# Covering a Helix, a Strand and a Loop: A Minibinder on Pyruvate Synthase

## The surface beneath the binder

The target is pyruvate synthase, or possibly one domain of it. The binder covers a mixed patch of its surface. One target helix offers K15, E19, K23, L26 and L27. The strand residues F31 to F35 run alongside, a second helix presents S142, V143, N146 and R150, and a loop carries the charged pair E57 and R59. The patch is therefore greasy in the middle and charged at its edges.

Target sequence: MYEIIIYGRGGQGAKIGGEIIAKSALLEGKFIQAFPEYGPERRGAPTTAFVRISDKEIRIHEPIKKPDCVIVLDDSVLEQIQYKNCVGIVNTKNKKKIFKKTWCIDANKLSYDIFGRVIPNTVMMGGFVKATSKIKLDSLLSVIKNIFGRKYNKEITDKNIELVKRGFNEITEINSQQNN

The binder is a 67-residue minibinder that meets this surface mainly through its helices 2 and 4.

Starting binder sequence: DSRFVELLEAGNIEGARRFAIELFREARKNNQPIAREIRERLYRALLRQGTSEWTAEIYYDAFRDFQ

Structure prediction before any mutation:
């Protein structure tokens, strides 16, 4: 079983990111659970998403406390994250080793350059696939096409597909060669 | 389909979910829709099992959208 927490601020798509990952895993015939946690920054909007993926039935109904992977949509929340003994997928311009295994990308700049807006969630979904290989890129792209293609025009959908691909190709692991 | 209903009527929700995932894989492979009744029954069964509403929605939407 693989457990994921997505941390963000209100309006940054933690819930949508969780939906994308869970649907991608479900397309691959895996079992999933997803549950949001709402934050104070925006009424009714979740700031955290919890996702479980398994090749076997999921019998657990408990909160995720020790995730296998943390996805950080906004690096301003890093100090609030207690458990870091895992894989971290971090949206930041200040690339530092923070988690046991740390992957970084400046998704704010990348999304602004491509889309004219700071929309880090789809970039970070691409980064997640690269770093963990827990879902296939093709499954992720199919889900992006479906979710965005039902709601938006072709241009917006194609730009989100590009954001995913750029996230996948451009995220980097912060190696352990830093002197401590 | 009839096996799915049998599993649900026996109270075997875990077995019904496994069978529904197998149906989903086959439906995608064969480009065939999954019946609305199967999607609705699975949704209600997942809620009865104590699964989050969001999880149940994700299964329902995927079974509807990715046939």
């Amino acid at each position: 079983m693989y457990e994921i927490i997505i941390y963000g601020r209100g309006g940054q798509g933690a819930k949508i990111g969780g939906e994308i990952i869970a649907k991608s895993a479900l397309l691959e015939g895996k079992f999933i659970q997803a549950f949001p946690e709402y934050g104070p920054e925006r009424r009714g909007a979740p700031t955290t998403a919890f996702v479980r993926i398994s090749d076997k039935e999921i019998r657990i109904h408990e909160p995720i406390k020790k995730p296998d992977c943390v996805i950080v949509l906004d690096d301003s929340v890093l100090e609030q994250i207690q458990y870091k003994n895992c894989v971290g997928i971090v949206n930041t311009k200040n690339k530092k080793k923070i988690f046991k295994k740390t992957w970084c990308i400046d998704a704010n700049k990348l999304s602004y350059d491509i889309f004219g807006r700071v929309i880090p969630n789809t970039v970070m979904m691409g980064g997640f696939v690269k770093a963990t290989s827990k879902i296939k890129l093709d499954s992720l792209l199919s889900v992006i096409k479906n979710i965005f293609g039902r709601k938006y025009n072709k241009e917006i959908t194609d730009k989100n597909i590009e954001l995913v691909k750029r996230g996948f190709n451009e995220i980097t692991e912060i190696n352990s060669q830093q002197n401590n | 389909d009839s096996r799915f209903v049998e599993l649900l009527e026996a109270g075997n929700i875990e077995g019904a979910r496994r069978f529904a995932i197998e149906l989903f894989r086959e439906a995608r492979k064969n480009n065939q829709p999954i019946a609305r009744e199967i999607r609705e029954r699975l949704y209600r069964a997942l809620l009865r099992q104590g699964t989050s509403e969001w999880t149940a929605e994700i299964y329902y939407d995927a079974f509807r959208d990715f046939q």

None of the binders described here has been made or tested: the structures are computed models, and every effect on binding is a prediction. Each step below makes one substitution in the parent sequence, meaning the best design so far.

## Helix 2 beside the target's charged loop

The opening step is E14N. In the starting design, E14 on helix 2 lies against the target's E57, a residue of like charge, while also forming a salt bridge with the target's R59. Asparagine is similar in size but carries no charge.

For the E14N variant, binding to the target probably improves, and it becomes the parent sequence. N14 still rests on E57, but the salt bridge with R59 is gone, as is one between the binder's R17 and E57. Relief from the repulsion between two acidic side chains may outweigh these losses.

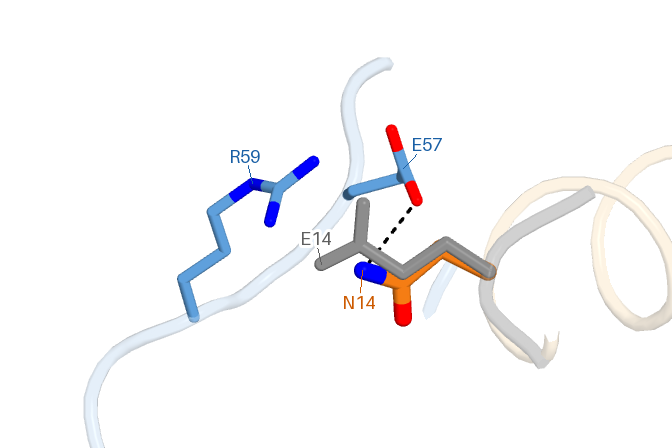
E14N beside the target's E57 and R59, with the old side chain in gray, the new one in orange and the target's residues in blue. Throughout, dashed lines are the polar contacts of just the one model drawn; some don't hold up in repeat predictions, and the text doesn't count them.

## The far end, around L27 and R150

The next step is F66M. F66 sits in the loop after helix 4, where its ring contacts the target's L27, S142, V143 and N146, bridging two target helices. Methionine is also hydrophobic, but flexible and not aromatic.

The F66M variant's predicted grip on the target is far looser than before, so the parent sequence stands. M66 keeps only L27. The likely reason is that a slim, flexible chain does not replace the broad face of the ring.

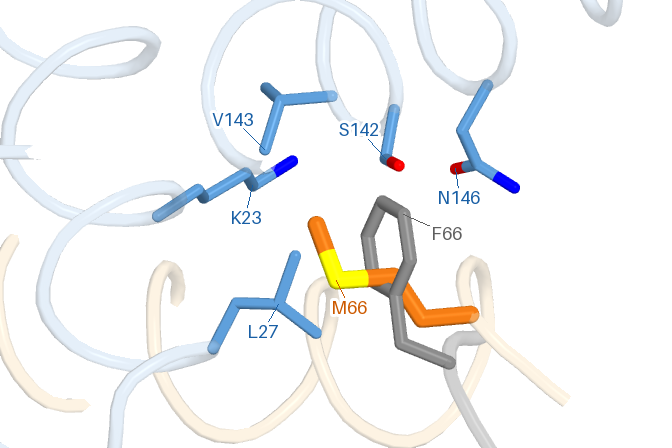
F66M near the target's K23, L27, S142, V143 and N146.

R28K tests a basic residue near the end of helix 2. The side chain of R28 hydrogen-bonds to the backbone of the target's L27 and lies against that residue. Lysine keeps the positive charge but has a different polar group.

Predicted engagement of the target by the R28K variant wanes, and the substitution is not kept. K28 has only marginal contact with L27, and the hydrogen bond is missing. Charge alone, it seems, does not do the arginine's work here.

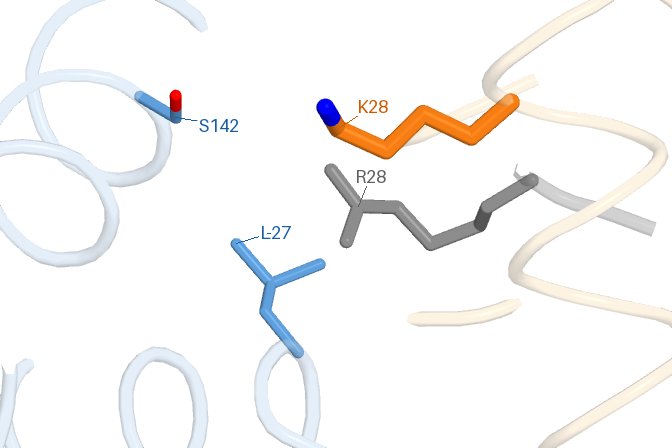
R28K near the target's L27 and S142.

In R64A, the residue replaced is an arginine on helix 4 that sits close to the target's R150, a like charge. Alanine removes both the charge and most of the side chain.

Under R64A, predicted affinity for the target goes down sharply, and the parent sequence remains in place. A64 makes no lasting contact with the target, and the binder's F24 and F63 both lose their contact with the target's L26. Nothing in the local contacts of R64 explains so large a drop, since removing a like charge might have been expected to help.

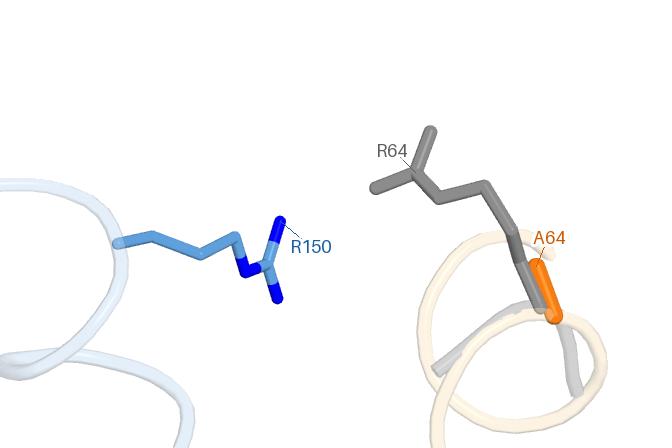
R64A near the target's R150.

D65R concerns the neighbouring position. D65 forms a salt bridge with the target's R150 and rests against it. Arginine reverses the charge.

For the D65R variant, binding to the target probably deteriorates, and D65 is retained. R65 still touches R150, and its own backbone hydrogen-bonds to that residue, but two positive charges now sit close together. Elsewhere the binder's D61 gains a salt bridge with the target's K23. That gain apparently does not make up for replacing an attraction with a repulsion.

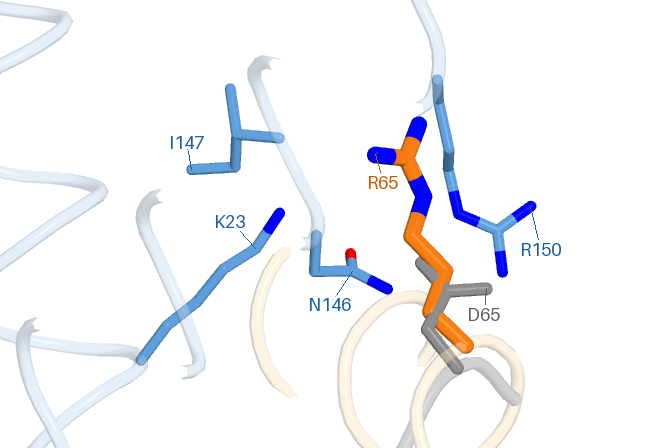
D65R near the target's K23, N146, I147 and R150.

## The greasy middle, around L26 and F31

I21V trims a single carbon from a hydrophobic residue on helix 2. I21 contacts the target's L26, G29 and F31.

The I21V variant's predicted grip on the target is looser than before, and the parent sequence is unchanged. V21 keeps G29 and F31 but no longer reaches L26. The shorter side chain probably fills the space less well.

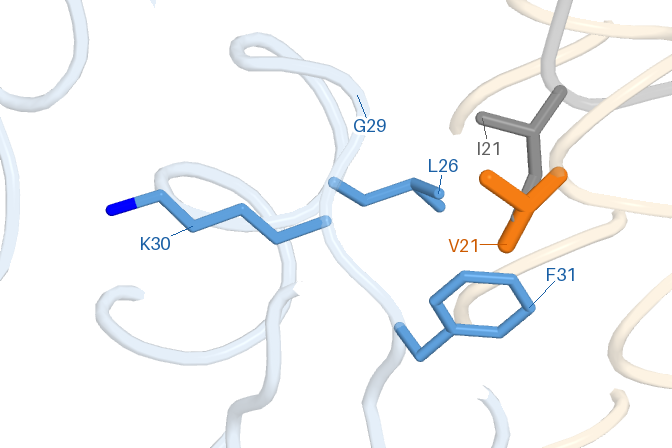
I21V near the target's L26, G29, K30 and F31.

F63S is a more drastic change, on helix 4. F63 has one target contact, with L26, and serine exchanges its large ring for a small polar group.

Predicted engagement of the target by the F63S variant persists about unchanged, so the substitution is not carried forward. S63 has no steady contact with the target. The binder's R17 regains a salt bridge with the target's E57, while S52 loses its hydrogen bond to the backbone of the target's A34. Gains and losses may roughly cancel.

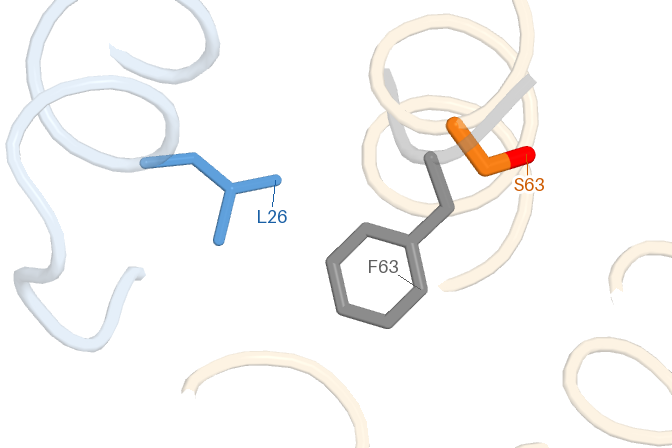
F63S near the target's L26.

F24I returns to helix 2. The ring of F24 lies over the target's L26 and L27; isoleucine is hydrophobic too, but smaller and not aromatic.

Under F24I, predicted affinity for the target falls steeply, and F24 stays. I24 has only slight contact with L27 and none with L26. Hydrogen bonds from the binder's R28 and Y59 to the target's backbone disappear as well. The lost aromatic surface is the likeliest cause.

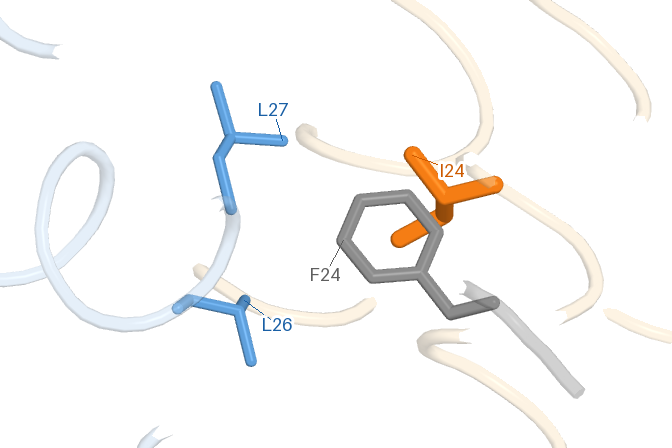
F24I near the target's L26 and L27.

## Two arginines on helix 2

R28W revisits the arginine that hydrogen-bonds to the backbone of L27. Tryptophan offers a large aromatic surface in place of a charged chain.

For the R28W variant, binding to the target probably deteriorates badly, and the parent sequence keeps its arginine. W28 actually touches more of the target, reaching L27, S142 and N146. Yet the hydrogen bond to L27 is gone, as it was with lysine, and on helix 4 the binder's A62 and F63 lose their contact with the target's L26. Extra contact at one position evidently need not help the whole.

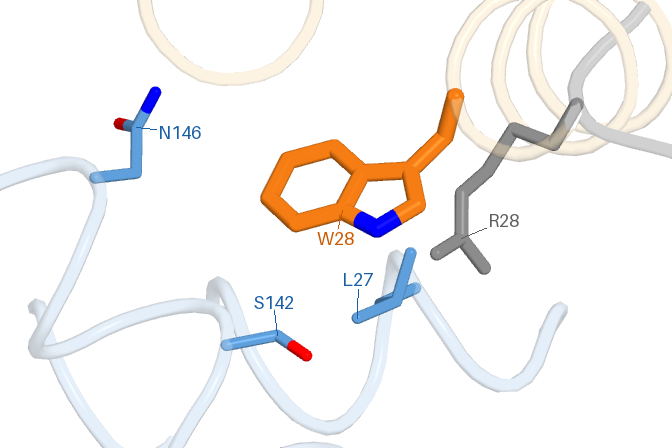
R28W near the target's L27, S142 and N146.

R18F moves to the other arginine. In the parent sequence, R18 lies against the target's F31 and E57 and forms a salt bridge with E57. Phenylalanine could still meet F31, but has no charge.

The R18F variant's predicted grip on the target is looser than before, and the substitution is dropped. F18 keeps F31 and loses E57, so the missing salt bridge is the probable reason.

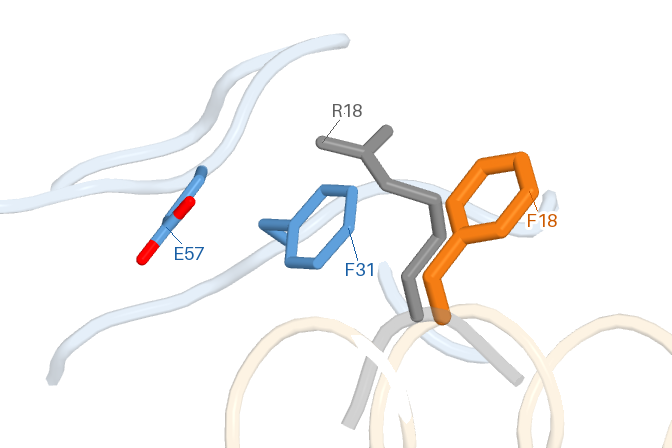
R18F near the target's F31 and E57.

R18K takes the milder route at the same position, preserving the positive charge while changing the shape of the side chain that meets F31 and E57.

Predicted engagement of the target by the R18K variant wanes too, leaving the parent sequence as it was. K18 rests on F31, but the model shows no salt bridge with E57. As with phenylalanine, the loss of that pairing fits the result.

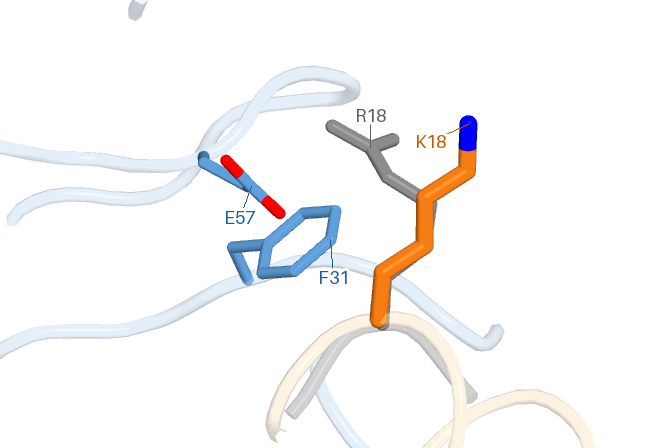
R18K near the target's F31 and E57.

## Helix 4 and the loop that follows it

F66G removes the side chain whose ring spans the target's L27, S142, V143 and N146.

Under F66G, predicted affinity for the target drops sharply, and F66 is kept. G66 makes no steady contact with the target. The binder's R28 gains a hydrogen bond to the target's S142, but this hardly replaces a whole aromatic side chain. Methionine, which kept part of the contact, also fared far worse.

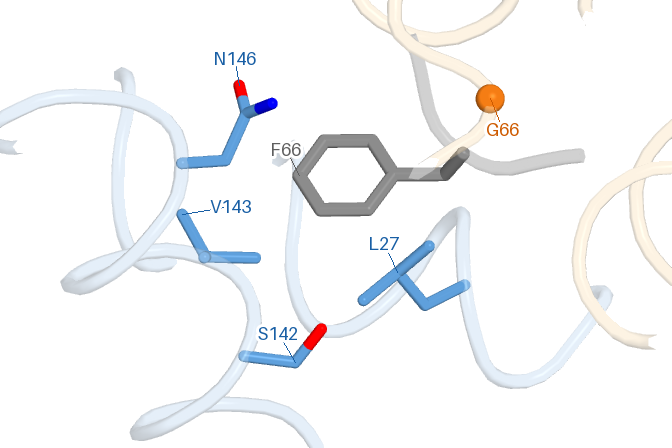
F66G near the target's L27, S142, V143 and N146.

Y59V affects the middle of helix 4. Y59 contacts the target's L26 and I32, and its side chain hydrogen-bonds to the backbone of I32. Valine is hydrophobic but cannot form that bond.

For the Y59V variant, binding to the target probably deteriorates, and the tyrosine remains. V59 still touches L26 and I32, so the lost hydrogen bond is the most direct explanation.

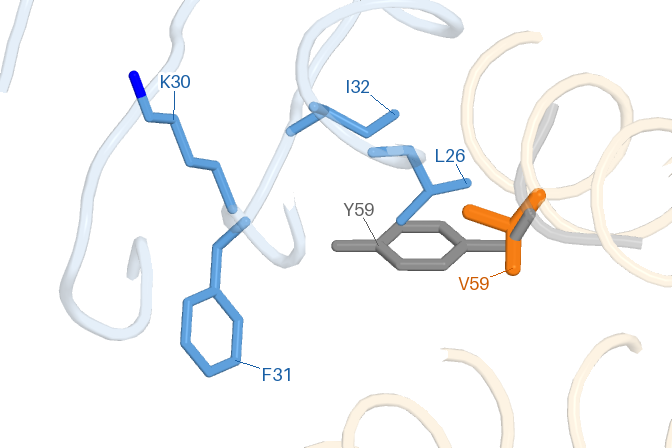
Y59V near the target's L26, K30, F31 and I32.

A62V enlarges a small residue on helix 4. A62 touches only the target's L26, and valine adds a little hydrophobic bulk.

The A62V variant's predicted grip on the target is tighter than before, and it becomes the new parent sequence. V62 contacts both K23 and L26, and the binder's D61 now forms a salt bridge with K23. The binder's F24 and F63 lose contact with L26, but the better-filled space around V62 may more than compensate.

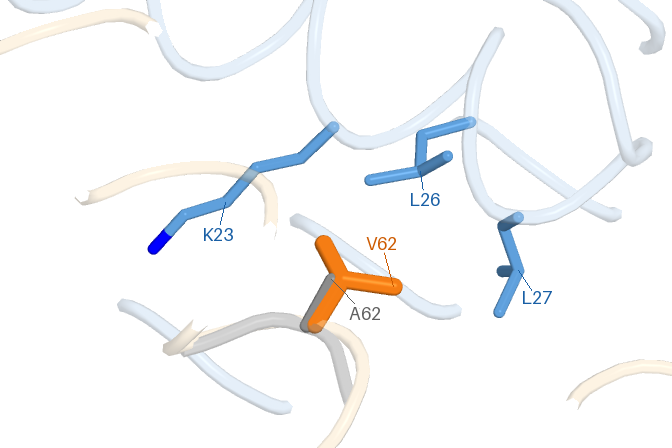
A62V near the target's K23, L26 and L27.

## The margins, near F31 and H61

R17T replaces a long, charged residue on helix 2. In the parent sequence, R17 touches the target's F31 but has no salt bridge. Threonine is shorter and uncharged.

Predicted engagement of the target by the R17T variant intensifies, and this substitution is carried forward. T17 still rests on F31, and the binder's F63 recovers its contact with L26. Losing an unpaired charge may help, though the contacts alone say little.

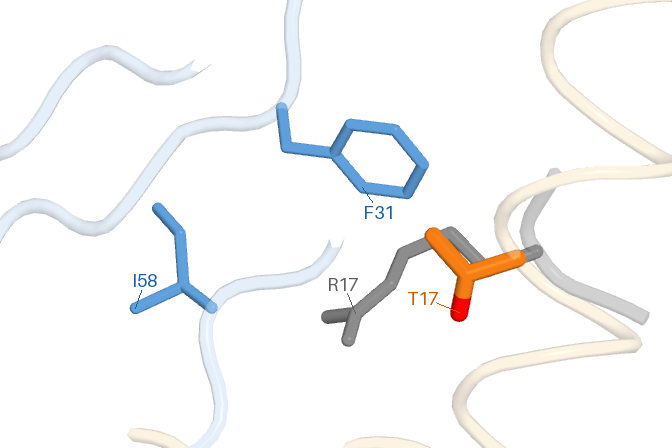
R17T near the target's F31 and I58.

T51F lies in the loop before helix 4. T51 only grazes the target's H61, and phenylalanine could cover far more surface.

Under T51F, predicted affinity for the target holds roughly steady, so the parent sequence keeps its threonine. F51 reaches Q33, I58 and H61, yet the added contact brings no clear benefit. It may be offset by costs the contacts do not show.

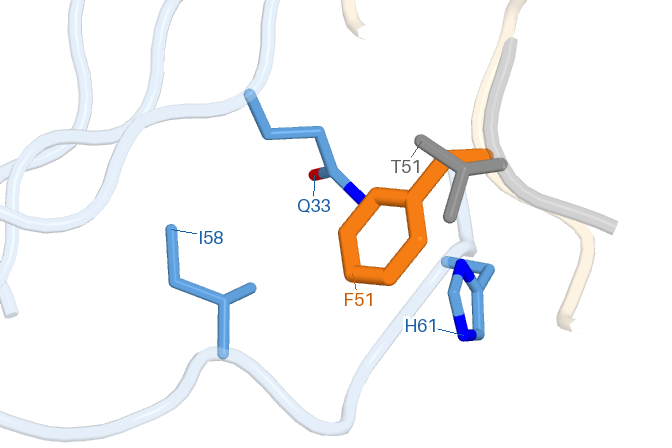
T51F near the target's Q33, I58 and H61.

## The resulting sequence

The best design carries E14N, A62V and R17T, and its predicted binding is far better than that of the starting design.

Final binder sequence: DSRFVELLEAGNINGATRFAIELFREARKNNQPIAREIRERLYRALLRQGTSEWTAEIYYDVFRDFQ

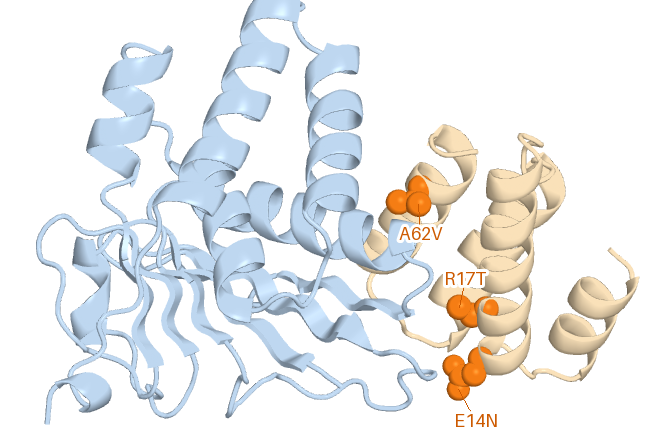
The whole final complex, with the target in pale blue, the binder in pale orange and the side chains that differ from the start shown as orange spheres.

## What this target wants from a binder

The predictions favor aromatic rings at F24 and F66, over the target's L26 and L27 and the neighbouring helix; smaller or more flexible replacements fared far worse. I21 seems to need its full length, while position 62 gains from valine's modest bulk. F63 appears more tolerant, since serine made little difference.

Polar positions ask for specific partners. R28 and Y59 are best kept for their hydrogen bonds to the target's backbone, R18 for its salt bridge with E57, and D65 for its pairing with R150. R64 also appears worth keeping, for reasons the contacts do not reveal. W54, T55 and I58 make many contacts in the model, but were never varied, so their importance is untested.

The predictions advise against an acidic residue at position 14, facing E57, and a basic one at position 65, facing R150. They favor threonine over arginine at position 17, though less explicably. They also caution against counting contacts: larger aromatic residues at positions 28 and 51 touched more of the target without improving predicted binding.